A nanobody against Armadillo repeat-containing protein 8

A tryptophan on the target's final helix was the landmark of this site on Armadillo repeat-containing protein 8 from Rhabditida. Every structure and outcome here was computed, and none was measured in a lab.

Target: MPQTLQASAGALQNLAACQFDPSVNVRACVRTEKGLPVLVELLRLHDDKVVCAVTTALRNLSLDQRNRELIGKYAMKDLVAKLPQAGQGCRDPSVSDATVGAVLGILFETVRHSADFTRNIHECGGTERLRSLASSYPVYSGRICKYASQVLWILV

Starting nanobody: QVQLVESGGGLVQAGGSLRLSCAASGSTLEILAMGWYRQAPGKQREVVATSNILGRTKYADSVKGRFTISRDNDKNTVDLQMNNLKPEDTADYYCRALGLVSGDDLEDYWGQGTQVTVSS

Backbone model:
Amino acid sequence: MPQTLQASAGALQNLAACQFDPSVNVRACVRTEKGLPVLVELLRLHDDKVVCAVTTALRNLSLDQRNRELIGKYAMKDLVAKLPQAGQGCRDPSVSDATVGAVLGILFETVRHSADFTRNIHECGGTERLRSLASSYPVYSGRICKYASQVLWILV
Amino acid sequence: QVQLVESGGGLVQAGGSLRLSCAASGSTLEILAMGWYRQAPGKQREVVATSNILGRTKYADSVKGRFTISRDNDKNTVDLQMNNLKPEDTADYYCRALGLVSGDDLEDYWGQGTQVTVSS
């Protein structure tokens, strides 16, 4: 079922991509039609192509306030877990740069709106992972290291 | 584009106080964090104090208890109250702001700097 799940995540990603057209209504519809629970389950798969599509879809969905609340409540632990573990300065080869970038975007969009997300991210171990990522050049690209540093600036 | 204007630097005797101020102007974009950095001659620029839009503050260990950062979100200003100044605090002080430019594009802005000299 991984390819069917990847296709479903890809379809949701495409439908949620536009900010100023019918996709705004689609983002609201995905929330009420069990789309977020499906996306959260897909984050746990060991297939980065699927996880990348899901995190990208969740990044786009996080532009909506109600979706940010649901993402914070139900997905944050799984999202933070996609960031490399602190301590070794190591790259996790099972998680792509694109997935890491999308996770950073979700963290940024959530944490800039409410201190509740800050606490949630701290409790998931996100602060340590972000510190390690911010100082990980050249293991991670300069863009990712800078973005992690910017998210930390808001978070702490 | 955001412009940062610093004021309040100068010459002060050890043990004295100064208050630095920085105002962000120009853009309707959201300023997510502001802070103060400093650079002494021959040294790398270092963070002194930061404040984010959610009200969290952070200080360098060398200034804790002596410096206080305060932010006015309505005016997009950040001040640094510097008490019990030491010659080691002599540096150019720079205001920094993190702004949201478009969508999720973030940009760092820096002021021109203001000189603080602490004489013994």

Numbering is sequential along each chain, not by an antibody scheme. The binder began with Ala33, Thr50, Arg96 and Leu98 around that tryptophan, Trp153. Each step edited the baseline, the best design so far.

Step 1 was Leu32Asn, in CDR1, where the leucine lay against the target's Phe108 and Ile154. The variant was predicted to bind about as well as the baseline and was not kept. Asparagine still met Phe108 and traded Ile154 for a hydrogen bond to the target's Arg112, perhaps an even exchange.

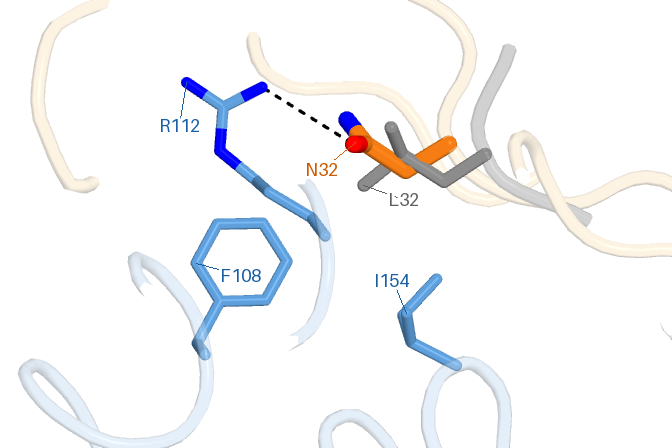
Leu32Asn near Phe108, Arg112 and Ile154, with the old side chain gray, the new one orange and target residues blue. The close-ups each come from a single predicted structure, whose polar contacts are dashed; a bond that most other predictions lack is treated as absent in the text.

Step 2 was Glu30Asn/Gly35Leu, in CDR1. Glu30 formed a salt bridge with the target's Arg112, and Gly35 grazed Trp153. Swapping in the pair impaired predicted binding and left no reliable pose. Either the lost charge or the added bulk could have been responsible.

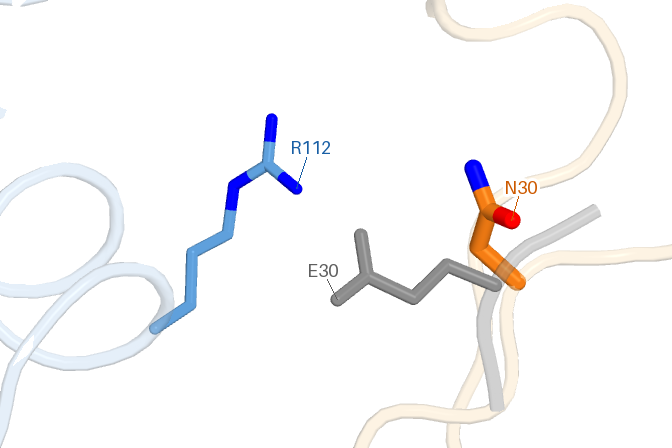
Glu30Asn beside the target's Arg112.

Step 3 was Glu107Asp, at a CDR3 residue with no lasting target contact. The prediction was an improvement, and this became the baseline. Aspartate formed a salt bridge with the target's Lys146, presumably because the shorter side chain placed the same charge more favorably.

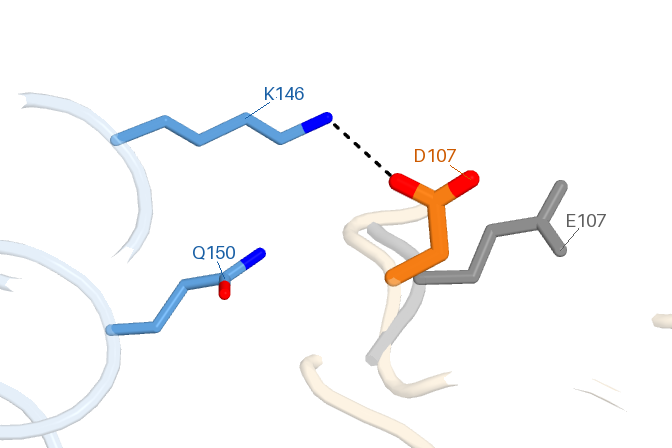
Glu107Asp near the target's Lys146 and Gln150.

Step 4 was Ala33Leu/Leu106Ile. Ala33 in CDR1 rested on Trp153, and Leu106 in CDR3 on the target's Phe108, Tyr147 and Gln150. Under these edits, predicted binding was much worse, with the binder's placement uncertain. Both kept hydrophobic character, which suggested a problem of shape, though neither could be singled out.

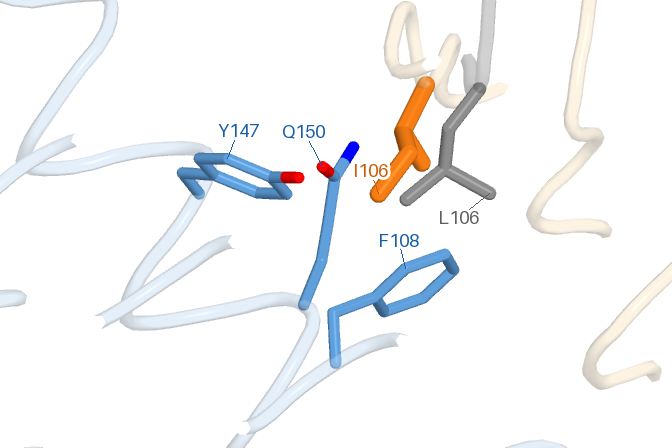
Leu106Ile among the target's Phe108, Tyr147 and Gln150.

Step 5 was Leu54Ile, in CDR2, where leucine touched the target's Ser114 and Ala115. This was a clear loser for predicted binding, and no dependable complex emerged. Isoleucine branches closer to the backbone than leucine, which may have made it an awkward fit.

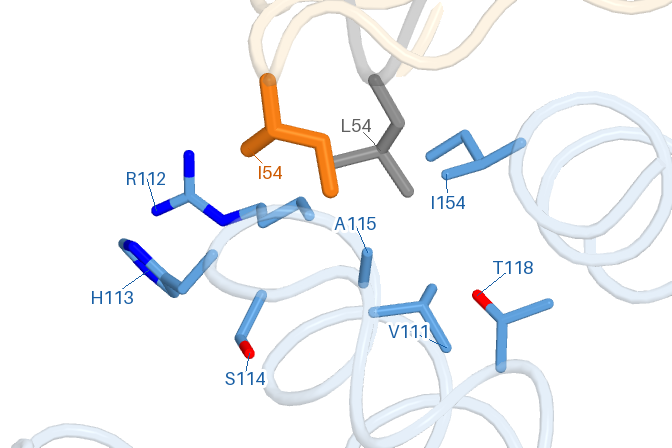
Leu54Ile by the target's Ser114, Ala115 and their neighbors.

Step 6 was Leu54Arg, replacing the same leucine beside Ser114 and Ala115. It produced a gain in predicted binding and was carried forward. Arginine kept those contacts and hydrogen-bonded to the target's backbone at Val111 and Arg112. These lie near the end of a helix, where exposed carbonyl oxygens probably suited a long, positive donor.

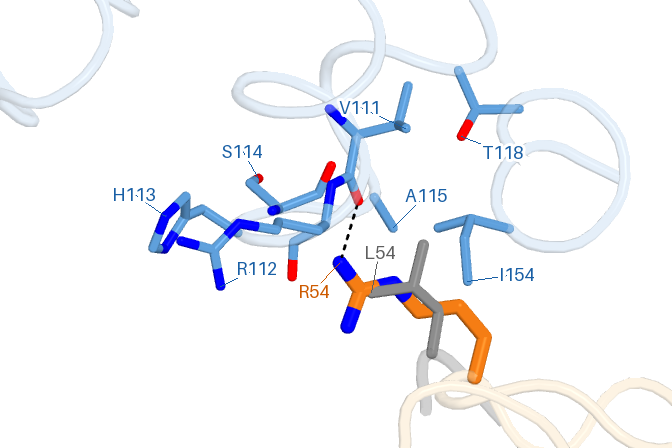
Leu54Arg by the target's Val111, Arg112, Ser114 and Ala115.

Step 7 was Arg96Lys/Leu98Arg, in CDR3. Both original residues touched Trp153, and Leu98 also met the target's Gln150 and Ile154. The variant was predicted to be a far weaker binder and could not be placed reliably. A charge in Leu98's largely nonpolar surroundings was a plausible cause, but losing Arg96's flat guanidinium group may also have mattered.

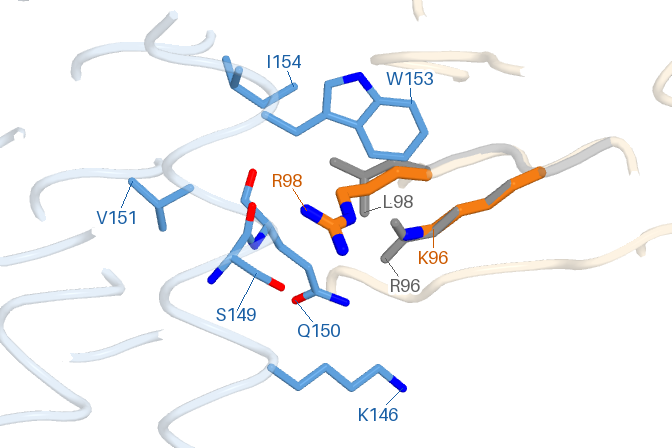
Arg96Lys/Leu98Arg laid onto the earlier pose, near the target's Gln150, Trp153 and Ile154.

Step 8 was Arg54Asp. The arginine bonded to the target's backbone at Val111 and Arg112 and touched Ser114 and Ala115. The swap severely impaired predicted binding, leaving the pose unresolved. Aspartate is short and cannot donate those bonds, and the carbonyl oxygens would likely repel its charge.

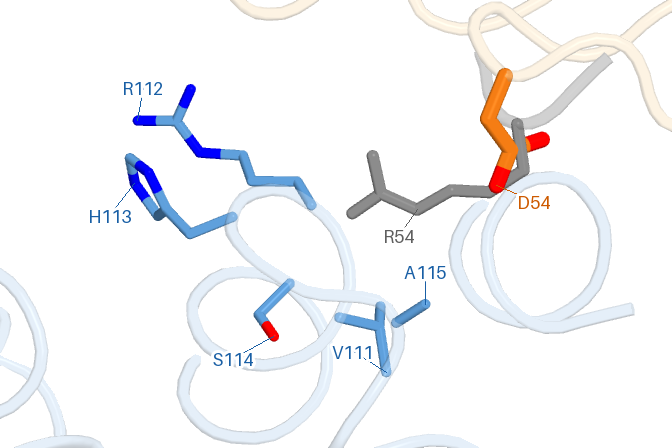
Arg54Asp laid onto the earlier pose, near the target's Val111, Arg112 and Ser114.

Step 9 was Asp108Tyr, in CDR3, where aspartate only brushed the target's Lys146 and Gln150. The prediction improved on the baseline, and the edit stayed. Tyrosine lay against Lys146, Gln150 and Trp153 and hydrogen-bonded to the target's Ser149 and the Gln150 backbone. Covering more of this helix apparently outweighed a lost contact between the binder's Leu100 and Arg112.

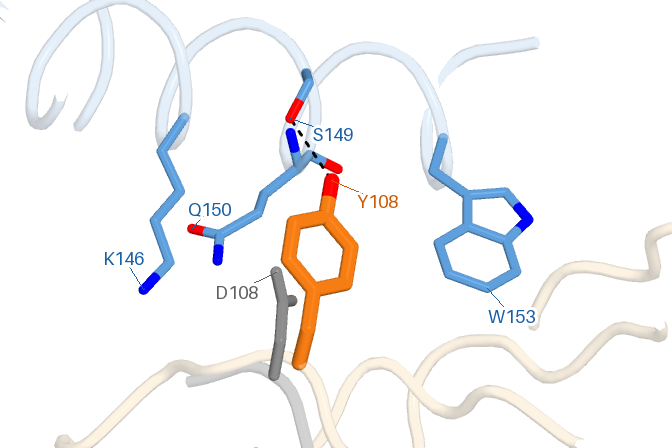
Asp108Tyr by the target's Lys146, Ser149, Gln150 and Trp153.

Step 10 was Arg54Asp/Tyr108Ser, replacing both the arginine at the target's Val111, Arg112 and Ser114 and the tyrosine along its final helix. With these edits, predicted binding was far worse and no trustworthy pose remained. Arg54Asp had already done as much alone, so the serine's share was unknown.

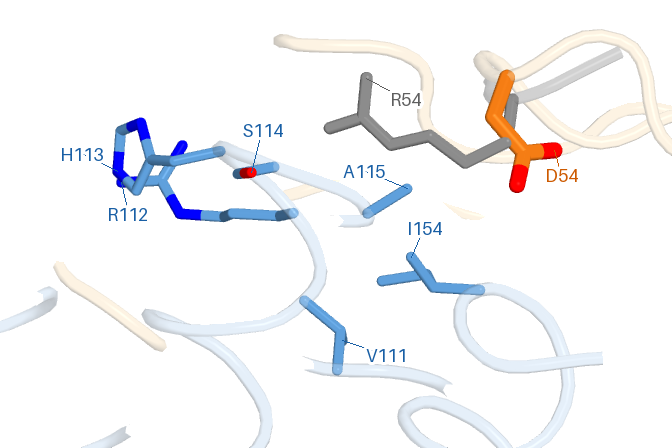
Arg54Asp laid onto the earlier pose, beside the target's Val111, Arg112 and Ser114.

Step 11 was Gly99Ala, at a CDR3 position without steady target contact. It was roughly neutral for predicted binding, and glycine stayed. Alanine made no steady contact either, and the loop seemed to have room for its methyl group.

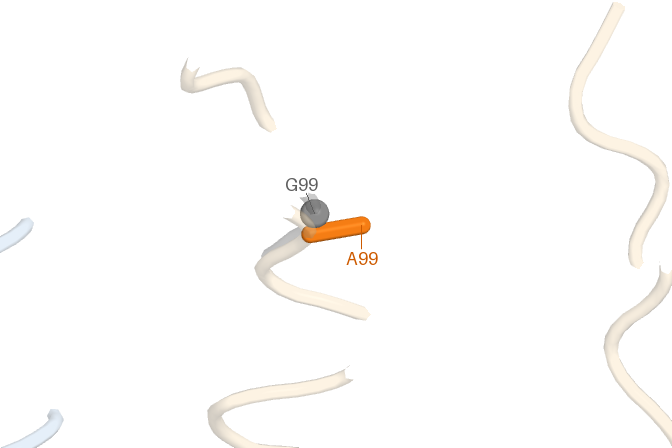
Gly99Ala, with no target residue close enough to draw.

Step 12 was Ala33Lys, at the alanine resting on Trp153. It produced a large loss in predicted binding, with no settled placement. As with the earlier pair containing Ala33Leu, a larger side chain may not have fitted so close to the ring.

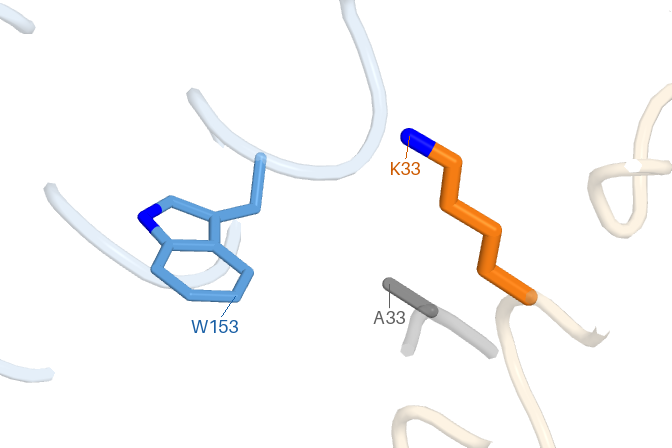
Ala33Lys beside the target's Trp153.

Step 13 was Tyr108Arg. The binder's tyrosine touched Lys146, Gln150 and Trp153 and bonded to Ser149 and the Gln150 backbone. The variant was predicted to bind much more weakly, and its pose was uncertain. Since aspartate had been tolerated here, a positive charge beside Lys146 may have hurt beyond the loss of the ring.

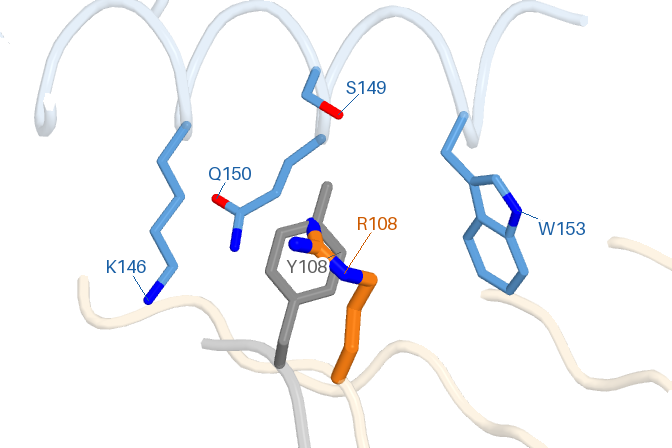
Tyr108Arg by the target's Lys146, Ser149, Gln150 and Trp153.

Step 14 was Arg54Tyr, where arginine bonded to the target's backbone at Val111 and Arg112 and touched Ser114. The swap hardly altered predicted binding, so arginine remained. Tyrosine bonded to the backbone at Val111 and Ser114 and lay against Ser114, Ala115 and Thr118. Elsewhere the binder's Tyr37 reached Trp153, while its Asn52 lost a bond to the Trp153 backbone. Reach and a hydrogen-bond donor seemed to count more than positive charge.

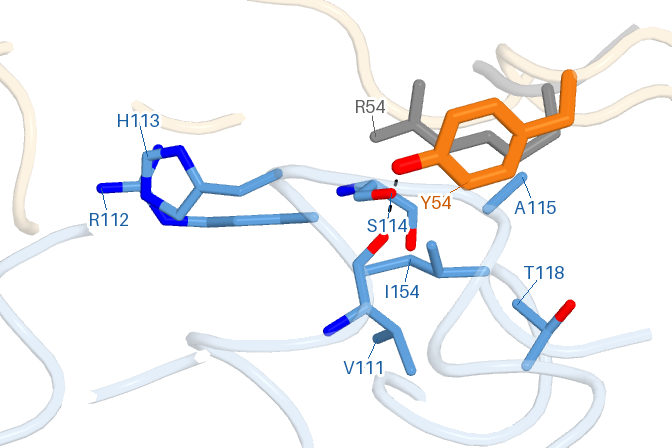
Arg54Tyr by the target's Val111, Ser114, Ala115 and Thr118.

Step 15 was Tyr108Gly, at the tyrosine spanning the target's Lys146, Ser149, Gln150 and Trp153. The prediction was a steep regression, without a credible complex. Lost contacts did not fully explain it, as aspartate had made so little contact here. Glycine may also have loosened CDR3.

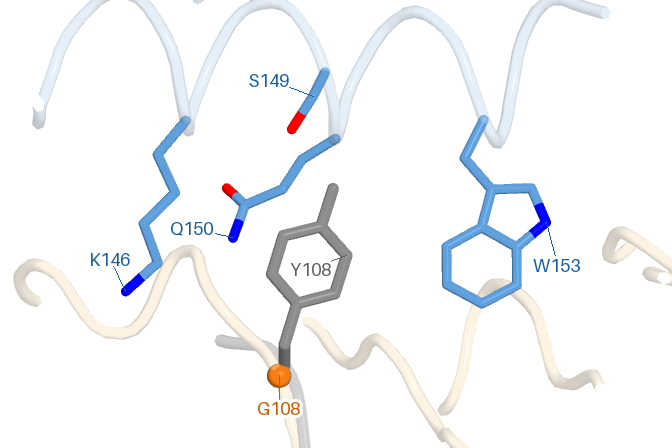
Tyr108Gly laid onto the earlier pose, near the target's Lys146, Gln150 and Trp153.

Step 16 was Ser51Tyr, at a CDR2 serine that only skimmed Trp153. Under this edit, predicted binding was essentially unaffected, and the baseline stood. Tyrosine likewise made only slight contact. The binder's Tyr108 lost its hydrogen bonds to Ser149 and Gln150, suggesting they were dispensable.

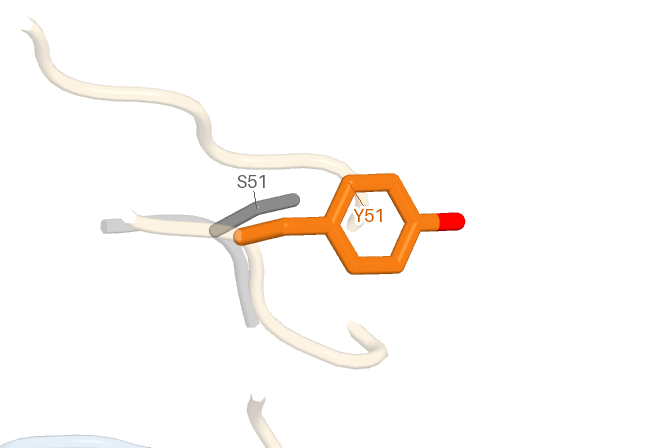
Ser51Tyr, with no target residue near enough to be shown.

Step 17 was Ser51Thr/Leu100Val. Ser51 grazed Trp153, and Leu100 in CDR3 lay against the target's Phe108. The pair was a winner for predicted binding and became the baseline. Threonine stayed peripheral, while valine touched both Phe108 and Arg112. The binder's Arg54 lost its bond to the Arg112 backbone, and Tyr108 its bonds to Ser149 and Gln150. The contacts did not clearly explain the gain, and neither edit could be credited alone.

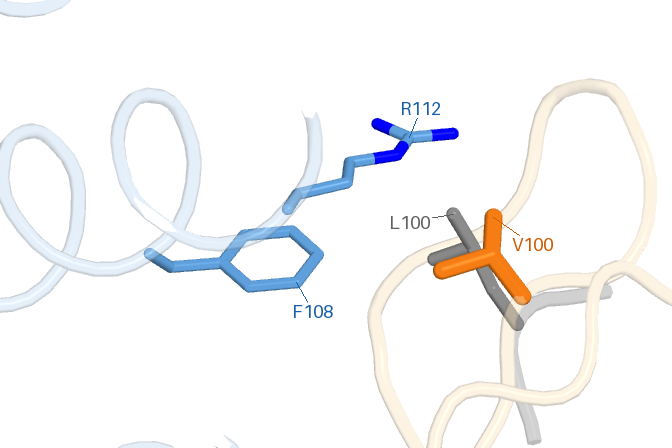
Leu100Val beside the target's Phe108 and Arg112.

Step 18 was Leu98Glu, at the leucine set against the target's Gln150, Trp153 and Ile154. It produced a large loss in predicted binding and no convincing pose. Together with the pair containing Leu98Arg, this suggested that burying either charge here was costly.

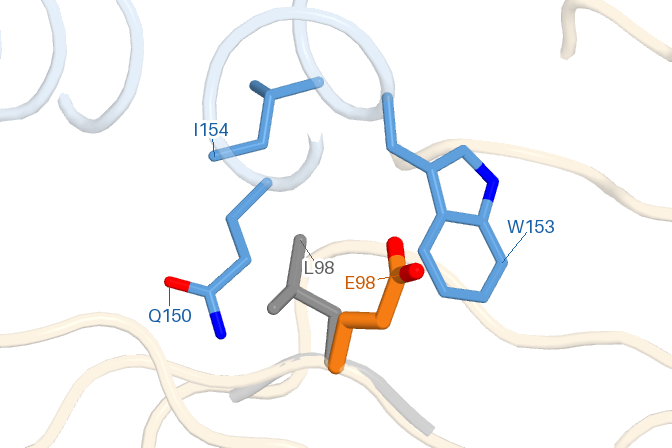
Leu98Glu laid onto the earlier pose, among the target's Gln150, Trp153 and Ile154.

The best design came from step 17 and carried Ser51Thr/Leu54Arg/Leu100Val/Glu107Asp/Asp108Tyr. It was predicted to bind far better than the start, with a confidently modelled interface.

Final nanobody: QVQLVESGGGLVQAGGSLRLSCAASGSTLEILAMGWYRQAPGKQREVVATTNIRGRTKYADSVKGRFTISRDNDKNTVDLQMNNLKPEDTADYYCRALGVVSGDDLDYYWGQGTQVTVSS

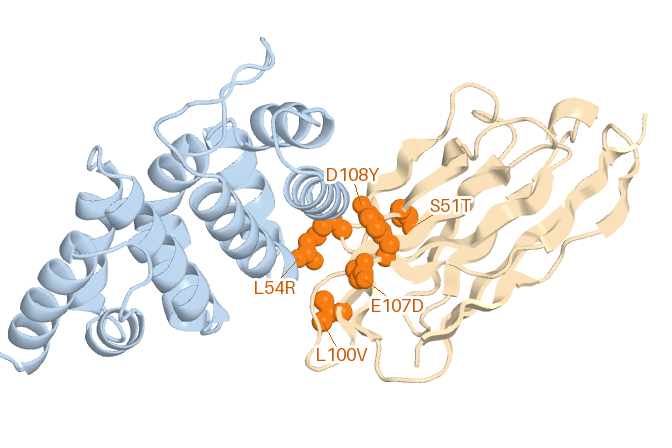
The final complex, with the target pale blue, the binder pale orange and side chains that differ from the start as orange spheres.

The predictions favored a close fit around the target's Trp153, with a small residue at binder position 33, leucine at 98 and tyrosine at 108, alongside Thr50 and Arg96. The binder's Leu32, Val100 and Leu106 covered the target's Phe108, though asparagine also served at 32. Around this core, the favored design paired Asp107 with the target's Lys146, retained Glu30 against Arg112, and placed a long donor at 54, arginine or tyrosine, toward the Val111 backbone. Its Asn52 and Arg56 also bonded to backbone near the target's C-terminus.

The predictions disfavored lysine at binder position 33, isoleucine or aspartate at 54, glutamate at 98, and arginine or glycine at 108. Paired edits more tentatively warned against other bulk at 33 and positive charge at 98. Positions 51 and 99 tolerated the edits tried.